Reshaping a minibinder against a Runella response regulator

The starting design is a 64-residue minibinder that lays one strand alongside a strand of its target and rests a helix on the neighbouring surface. The target is a LytR/AlgR family response regulator transcription factor from Runella, possibly just one domain of it.

Target sequence: MQKQGSPNQLFLHIKNHKEAVSWMQIIHLESTRNYTIIYLVDGRQILTAKNLGHFEQILPSDFIRINRSFIINQEYIKHSDKRNHVCVLLNDKKIKVSTSRWTKVRDLLTKPSH

Starting design: QLKFNDLTLEAKNPSVLEGLMKYVTGNDKVEFDFEGDNEEKQKKAFEDFREDIFEKLKEKLKKQ

Here is the predicted structure of the unmutated complex.
Amino acid sequence: MQKQGSPNQLFLHIKNHKEAVSWMQIIHLESTRNYTIIYLVDGRQILTAKNLGHFEQILPSDFIRINRSFIINQEYIKHSDKRNHVCVLLNDKKIKVSTSRWTKVRDLLTKPSH
Amino acid sequence: QLKFNDLTLEAKNPSVLEGLMKYVTGNDKVEFDFEGDNEEKQKKAFEDFREDIFEKLKEKLKKQ
């Protein structure tokens, strides 16, 4: 799935002001129940009511939807466990890739650059 | 009383709310995006977040 989003930043409304977050700051996004958490490299976690479909449409192609609940920045993937269909991030978080997305994700991960 | 479930968040205990999030998550950098695309959707998001935080608090307190 190819998406065209903001070239280098995401705009959020935090503490009653608009903040621009560089897409390079984002490690991954996780959707659970009725909210999404954006995990940043500096340790910030930003909670939003926007769903992952929204973010898929605006984030650059470096961000990969690997299952219903996760979008990851491929720059932060440490390695993948091909036997178990798992991506391991630089923060050692392990996220399972959905069966329907595995082939596409695997192919993206075998290319050292986009 | 801790009330996270309204879109405007009840302001009578803002320091309690901040402290609870920090205590439960161990992360003092948890922030909320309030860009309003739908007031009902935002309310449901905060209600679910509140439930998740309170469940974590209950587990943390039982281990003490």
């Amino acid at each position: 799935m190819q998406k065209q989003g903001s070239p280098n930043q995401l705009f959020l409304h935090i503490k009653n002001h608009k903040e621009a977050v560089s897409w390079m700051q984002i490690i991954h996004l996780e959707s659970t129940r009725n909210y999404t958490i954006i995990y940043l490299v500096d340790g910030r976690q930003i909670l939003t009511a926007k769903n992952l479909g929204h973010f898929e449409q605006i984030l650059p192609s470096d961000f990969i939807r690997i299952n219903r609940s996760f979008i990851i920045n491929q720059e932060y993937i440490k390695h993948s466990d091909k036997r178990n269909h798992v991506c391991v991030l630089l923060n050692d978080k392990k996220i399972k890739v959905s069966t329907s997305r595995w082939t596409k994700v695997r192919d993206l991960l075998t290319k050292p650059s986009h | 009383q801790l009330k996270f479930n309204d879109l405007t968040l009840e302001a009578k205990n803002p320091s309690v709310l901040e402290g609870l999030m920090k205590y439960v998550t161990g992360n003092d950098k948890v922030e909320f995006d309030f860009e309003g695309d739908n007031e009902e959707k935002q309310k449901k998001a905060f209600e679910d977040f509140r439930e998740d935080i309170f469940e974590k608090l209950k587990e943390k307190l039982k281990k003490q």

Binder Lys29, Glu31 and Asp33 form backbone hydrogen bonds with target Gln45 and Leu47. From the binder's third helix, Phe49 lies against target Tyr35 and Leu47, while Asp48, Glu51 and Asp52 form salt bridges with target Arg33. Every structure and binding outcome here is a computer prediction, not a measurement.

Q: How does the starting design respond to Glu31Phe, Asp48Ser and Glu55Ala?

A: The modelled interface improves, and all three replacements are carried forward. Phe31 gives up a salt bridge with target Arg44, but removes a negative charge near target Glu19 and extends its packing from target Ile14 to Lys15, Arg44 and Ile46. A ring plausibly suits these nonpolar side chains and long aliphatic stems. Ser48 keeps a hydrogen bond to target Asn34 but loses the bridge to Arg33, and position 55 makes no lasting contact. No single replacement can be given the credit.

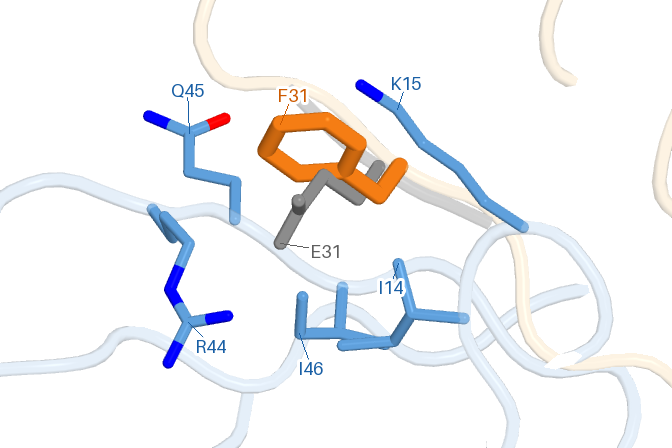
Glu31Phe near target Ile14, Lys15, Arg44 and Ile46, with the old side chain gray, the new one orange and target residues blue. Dashes in these pictures mark polar contacts in a single prediction; the text goes by what most predictions agree on, which may be fewer bonds.

Q: What do Lys29Leu, Phe31Tyr and Phe34Tyr do to the best design so far?

A: They give a poorer predicted binder and are dropped. Leu29 has no side-chain donor to maintain the hydrogen bond to the backbone of target Asp42. Tyr31 keeps the same neighbours as phenylalanine, but Tyr34 leaves target Thr48 and Ala49, and binder Asp37 loses target Ala49 and Lys50. These losses at both ends of the strand may explain the result.

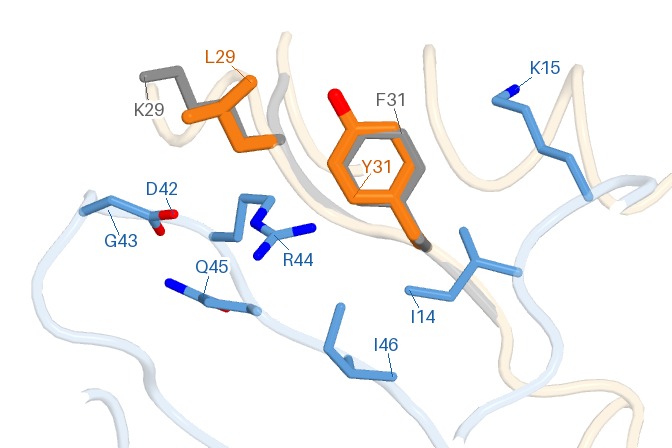
Phe31Tyr and Lys29Leu beside target Ile14, Lys15, Asp42, Arg44 and Ile46.

Q: How does a design with Glu35Tyr and Glu51Gly fare?

A: It underperforms in silico and is set aside. Binder Tyr35 still touches target His13, but its backbone no longer bonds to target Lys50. Gly51 forfeits the salt bridge with target Arg33, and glycine also tends to destabilize helices. Binder Phe34 slips off target Thr48 and Ala49 as well.

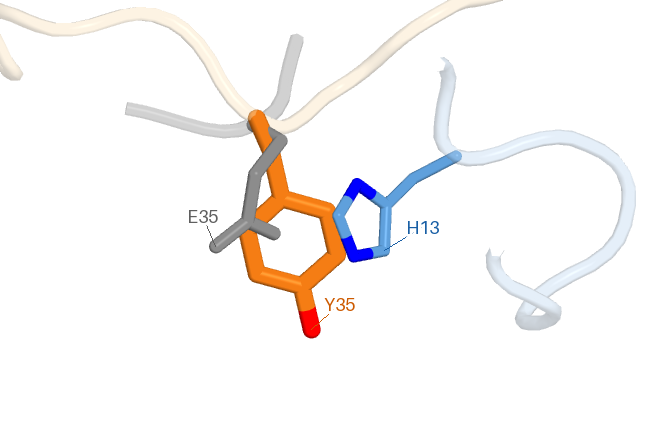
Glu35Tyr next to target His13.

Q: What follows from Met21Phe with Glu35His?

A: This is a better predicted binder and becomes the best design so far. Met21 has no steady target contact, and Phe21 only grazes target Gln45. His35 keeps the glutamate's contact with target His13 and its backbone bond to target Lys50. The contacts change too little to explain the gain.

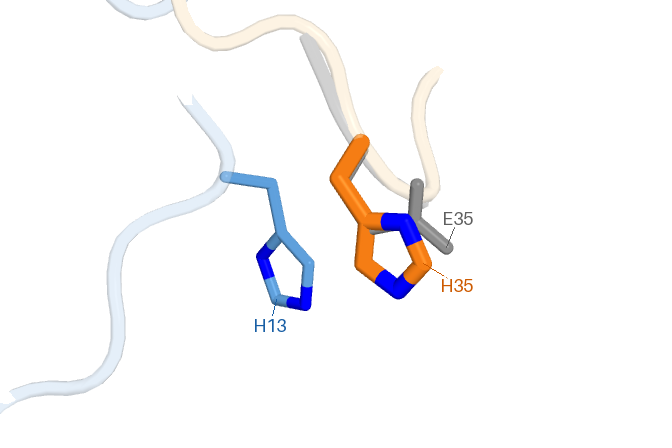
Glu35His next to target His13.

Q: What happens with Asp33Leu and Ser48Gly?

A: The modelled interface deteriorates sharply, and neither replacement is kept. The binder cannot be placed reliably, so only the old contacts can be read. Asp33 hydrogen-bonds to the backbone of target His13, which a leucine side chain cannot do. Glycine likewise cannot reproduce the side-chain bond from Ser48 to target Asn34. Either polar anchor could matter.

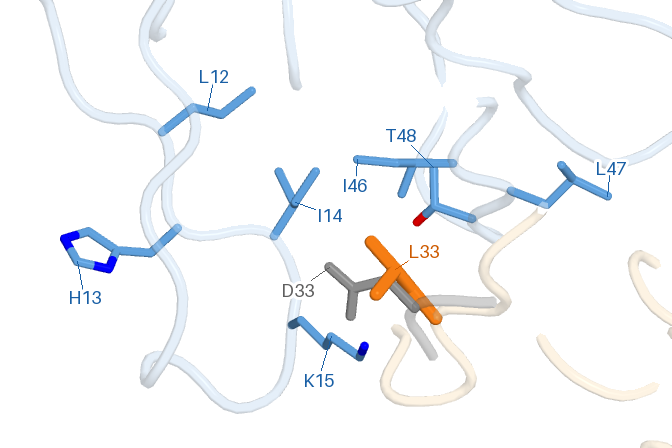
Asp33Leu amid target Leu12, His13, Leu47 and Thr48.

Q: How do Phe49Ile and Phe54Leu compare with the best design so far?

A: The pair underperforms in silico and is not adopted. Ile49 retains the phenylalanine's contacts with target Tyr35 and Leu47, and position 54 has no steady contact either way. However, the binder shifts, and its Lys29 loses contacts with target Asp42, Gly43 and Arg44, although new ones form with target Gln45, Leu47 and Thr48. Shrinking two hydrophobic residues may alter how the helix sits.

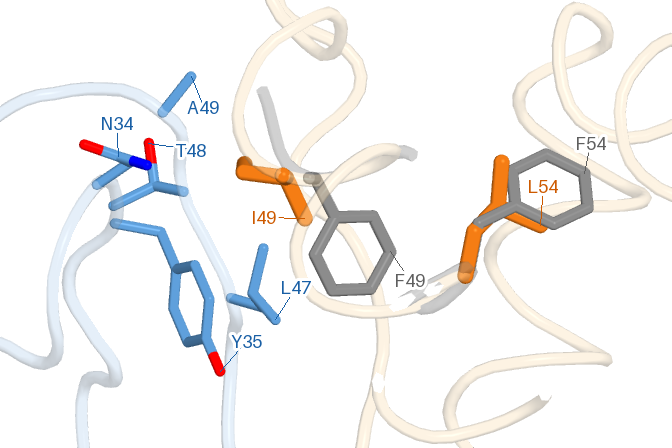
Phe49Ile and Phe54Leu with target Tyr35 and Leu47, the old binder overlaid on the new pose.

Q: What is the effect of Asn5Glu and Lys58Arg?

A: Predicted binding is essentially unchanged, so the best design so far stands. Both positions lie in binder helices without steady target contact, before or after, which fits the neutral result.

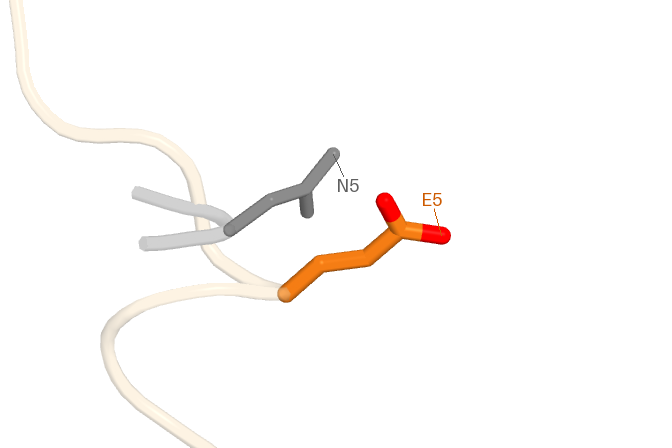
Asn5Glu, with the old binder overlaid on the new pose and no target residue near enough to draw.

Q: Where do Leu9Ala and Phe34Leu lead?

A: The result is a poorer predicted binder, and both are discarded. Phe34 covers target Leu47, Thr48 and Ala49, whereas Leu34 merely brushes target His13, suggesting that the smaller side chain cannot fill this patch. Position 9 makes no steady target contact, though alanine there could loosen the binder's fold.

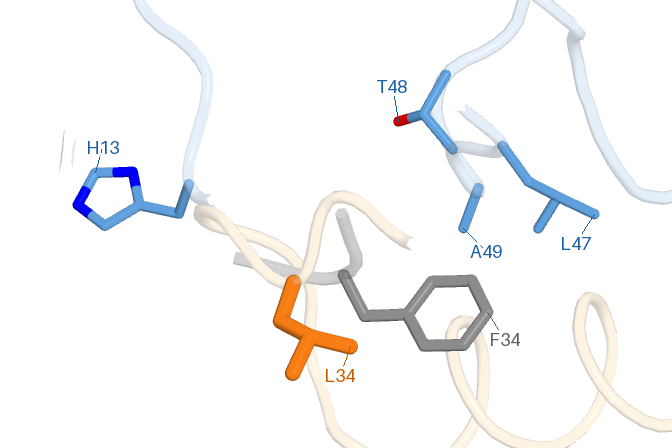
Phe34Leu near target His13, Leu47, Thr48 and Ala49.

Q: How does the interface take Asp33Ser and Phe49Trp?

A: It deteriorates in the model, and the pair is left behind. Ser33 preserves the hydrogen bonds to the backbones of target His13 and Leu47, but loses the packing against target Leu12 and His13 and a backbone bond to target Thr48. Hydrogen bonding to His13 may therefore be only part of the aspartate's job. The bulkier Trp49 gains no partners beyond target Tyr35 and Leu47.

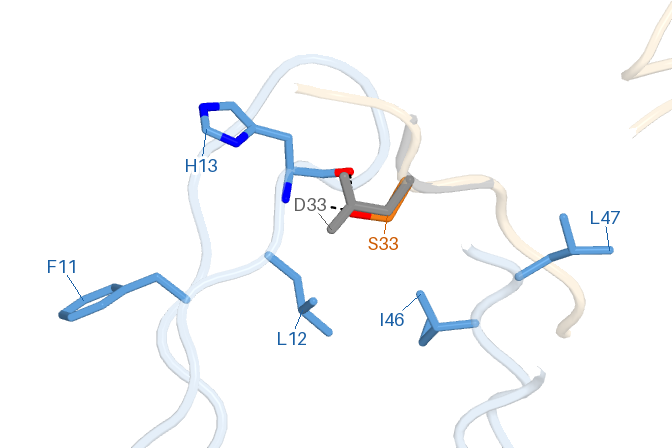
Asp33Ser beside target Leu12, His13 and Leu47.

Q: What comes of Phe31Thr and Lys41Ile?

A: The design is a far poorer predicted binder and is dropped. Thr31 maintains the strand pairing and touches target Ile14, but no longer reaches target Lys15, Arg44 or Ile46. Ile41 hardly meets target Ala49, against which the longer lysine rests. Backbone pairing seems unable to make up for so much lost packing.

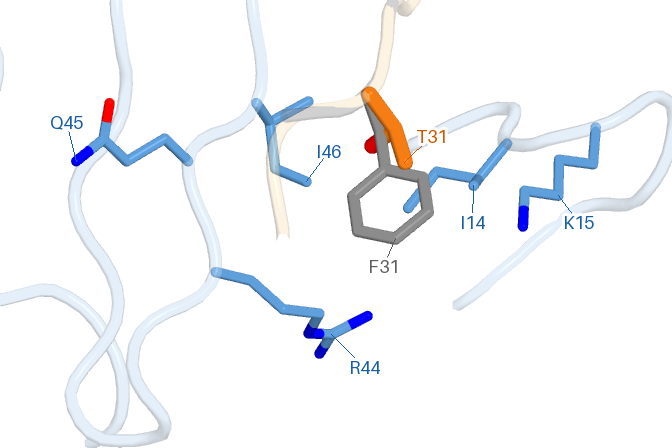
Phe31Thr among target Ile14, Lys15, Arg44 and Ile46.

Q: And Phe31Ile together with Phe34Trp?

A: This design underperforms in silico, so both phenylalanines stay. Ile31 contacts target Ile14, Arg44 and Ile46 but misses Lys15. Trp34 keeps target Leu47, Thr48 and Ala49 and adds Tyr35, while binder Asp37 loses target Ala49 and its salt bridge with Lys50. The larger ring may disturb the loop, offsetting the contacts gained here and elsewhere.

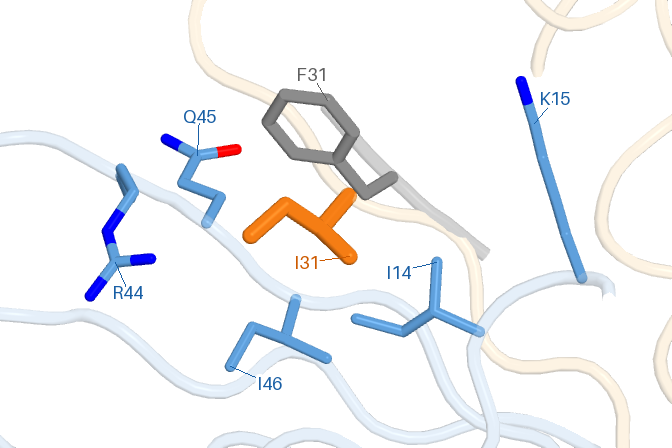
Phe31Ile among target Ile14, Lys15, Arg44 and Ile46.

Q: What do Phe32His and Lys41Ser bring?

A: The design underperforms badly in silico, yields no trustworthy arrangement of the complex, and is set aside. Phe32 lies against target Leu47, a nonpolar partner that probably suits a polar histidine less well. Serine may also be too short to reach target Ala49 as Lys41 does. Their shares of the loss cannot be separated.

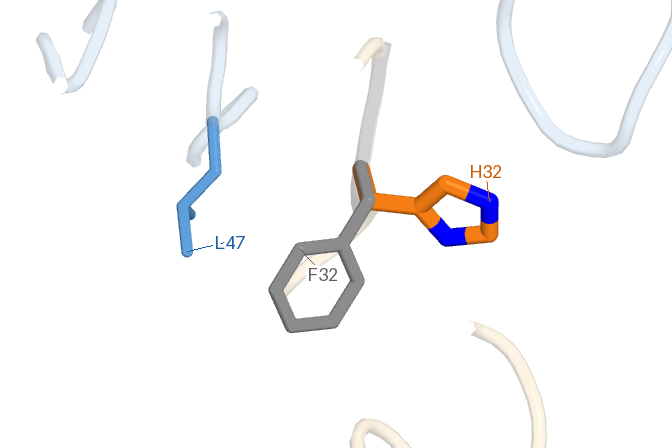
Phe32His beside target Leu47.

Q: What is the outcome for Lys29Arg with Phe49Ile?

A: This design outperforms the best design so far in silico and takes its place. Arg29 keeps the hydrogen bond to the backbone of target Asp42 and stays against target Arg44 despite their like charges, though it leaves Gly43. Ile49 holds target Tyr35 and Leu47, and binder Phe21 now settles against that leucine too, perhaps using room freed by the smaller side chain. Phe49Ile also appears in the earlier, poorer design with Phe54Leu, so its companion replacement evidently matters.

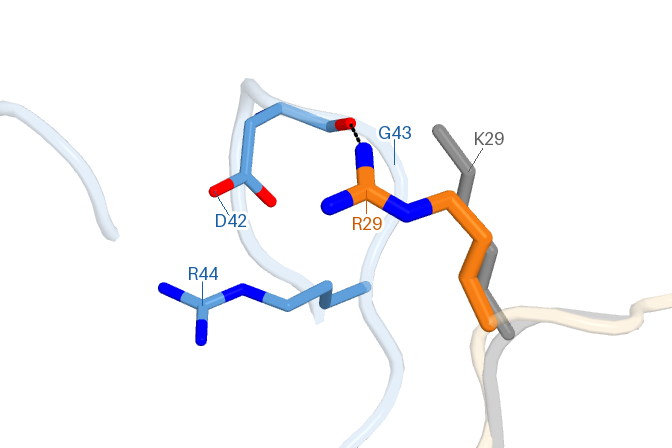
Lys29Arg alongside target Asp42, Gly43 and Arg44.

Q: How do Phe32Tyr, Phe34Leu and Glu51Gln play out?

A: The modelled interface deteriorates greatly, and none is retained. Tyr32 still meets target Leu47, but Leu34 loses target Thr48 and Ala49, as it did before. Neutral Gln51 turns the salt bridge with target Arg33 into a hydrogen bond, and binder Lys41 leaves target Ala49. Several losses probably add up.

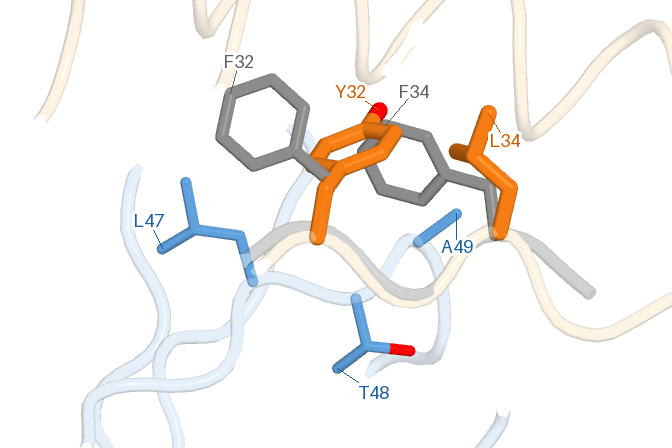
Phe32Tyr and Phe34Leu near target Leu47, Thr48 and Ala49.

Q: What results from Arg29Gln, Lys41Val and Ser48Met?

A: A much poorer predicted binder results, and the replacements are discarded. Gln29 loses the bond to the backbone of target Asp42, Val41 scarcely reaches target Ala49, and Met48 gives up both the hydrogen bond to target Asn34 and contact with target Tyr35. Binder Ala45 also leaves target Ala49, and binder Asp52 loses its bridge to target Arg33, suggesting that the helix sits less snugly.

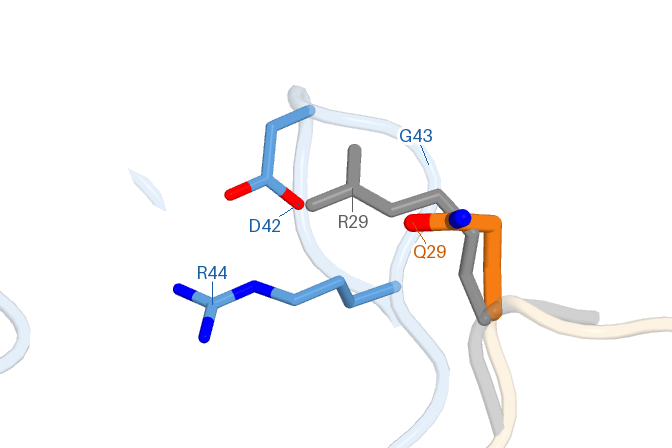
Arg29Gln alongside target Asp42, Gly43 and Arg44.

Q: How does a design with Phe21Leu, Asp37Asn and Lys44Trp do?

A: Its modelled interface deteriorates, so it is not adopted. Leu21 still touches target Leu47, and Trp44 still touches target Asn34. Asn37 trades the salt bridge with target Lys50 for a hydrogen bond, and both it and binder Lys41 lose target Ala49. The missing charge is a plausible cause, though it is not tested alone.

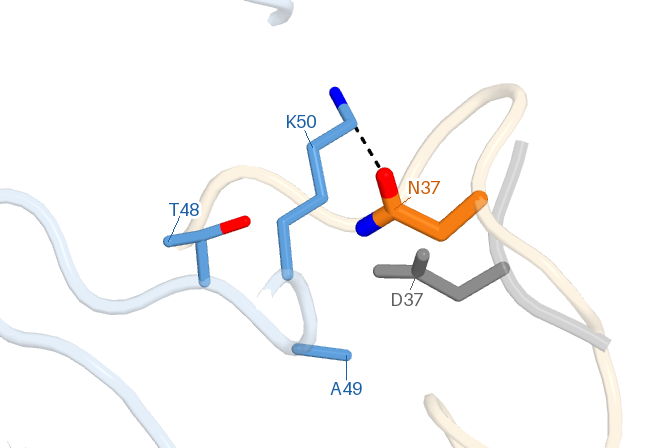
Asp37Asn near target Thr48, Ala49 and Lys50.

The best design overall carries Met21Phe, Lys29Arg, Glu31Phe, Glu35His, Asp48Ser, Phe49Ile and Glu55Ala. It is a far better predicted binder than the start, with a confidently modelled interface.

Final design: QLKFNDLTLEAKNPSVLEGLFKYVTGNDRVFFDFHGDNEEKQKKAFESIREDIFAKLKEKLKKQ

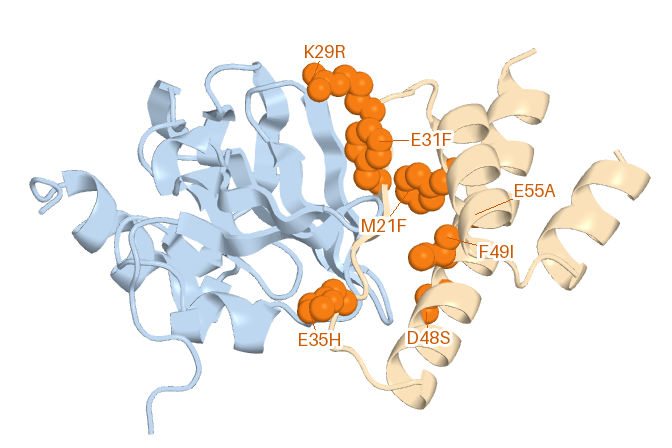
The whole final complex, with the target pale blue, the binder pale orange and side chains that differ from the start as orange spheres.

Since replacements always come in groups, what this target wants is inferred from patterns. The predictions favor a binder strand paired with target Gln45 and Leu47 and well supplied with phenylalanines: Phe31 across target Ile14, Lys15, Arg44 and Ile46, Phe32 on target Leu47, and Phe34, just past the strand, over target Thr48 and Ala49. Binder Phe21 and Ile49 complete the hydrophobic cover around target Leu47.

Around this centre, the predictions favor polar side chains of the right reach: a long hydrogen-bond donor at binder position 29 for the backbone of target Asp42, aspartate at 33 for the backbone of target His13, and serine at 48 for target Asn34. The preferred designs also keep binder Asp37 opposite target Lys50, binder Glu51 and Asp52 opposite target Arg33, and binder Lys41 against target Ala49. They argue for avoiding smaller or more polar substitutes for the phenylalanines at 31, 32 and 34, extra bulk at 34 or 49, shorter side chains at 41, and neutral residues at 37 or 51.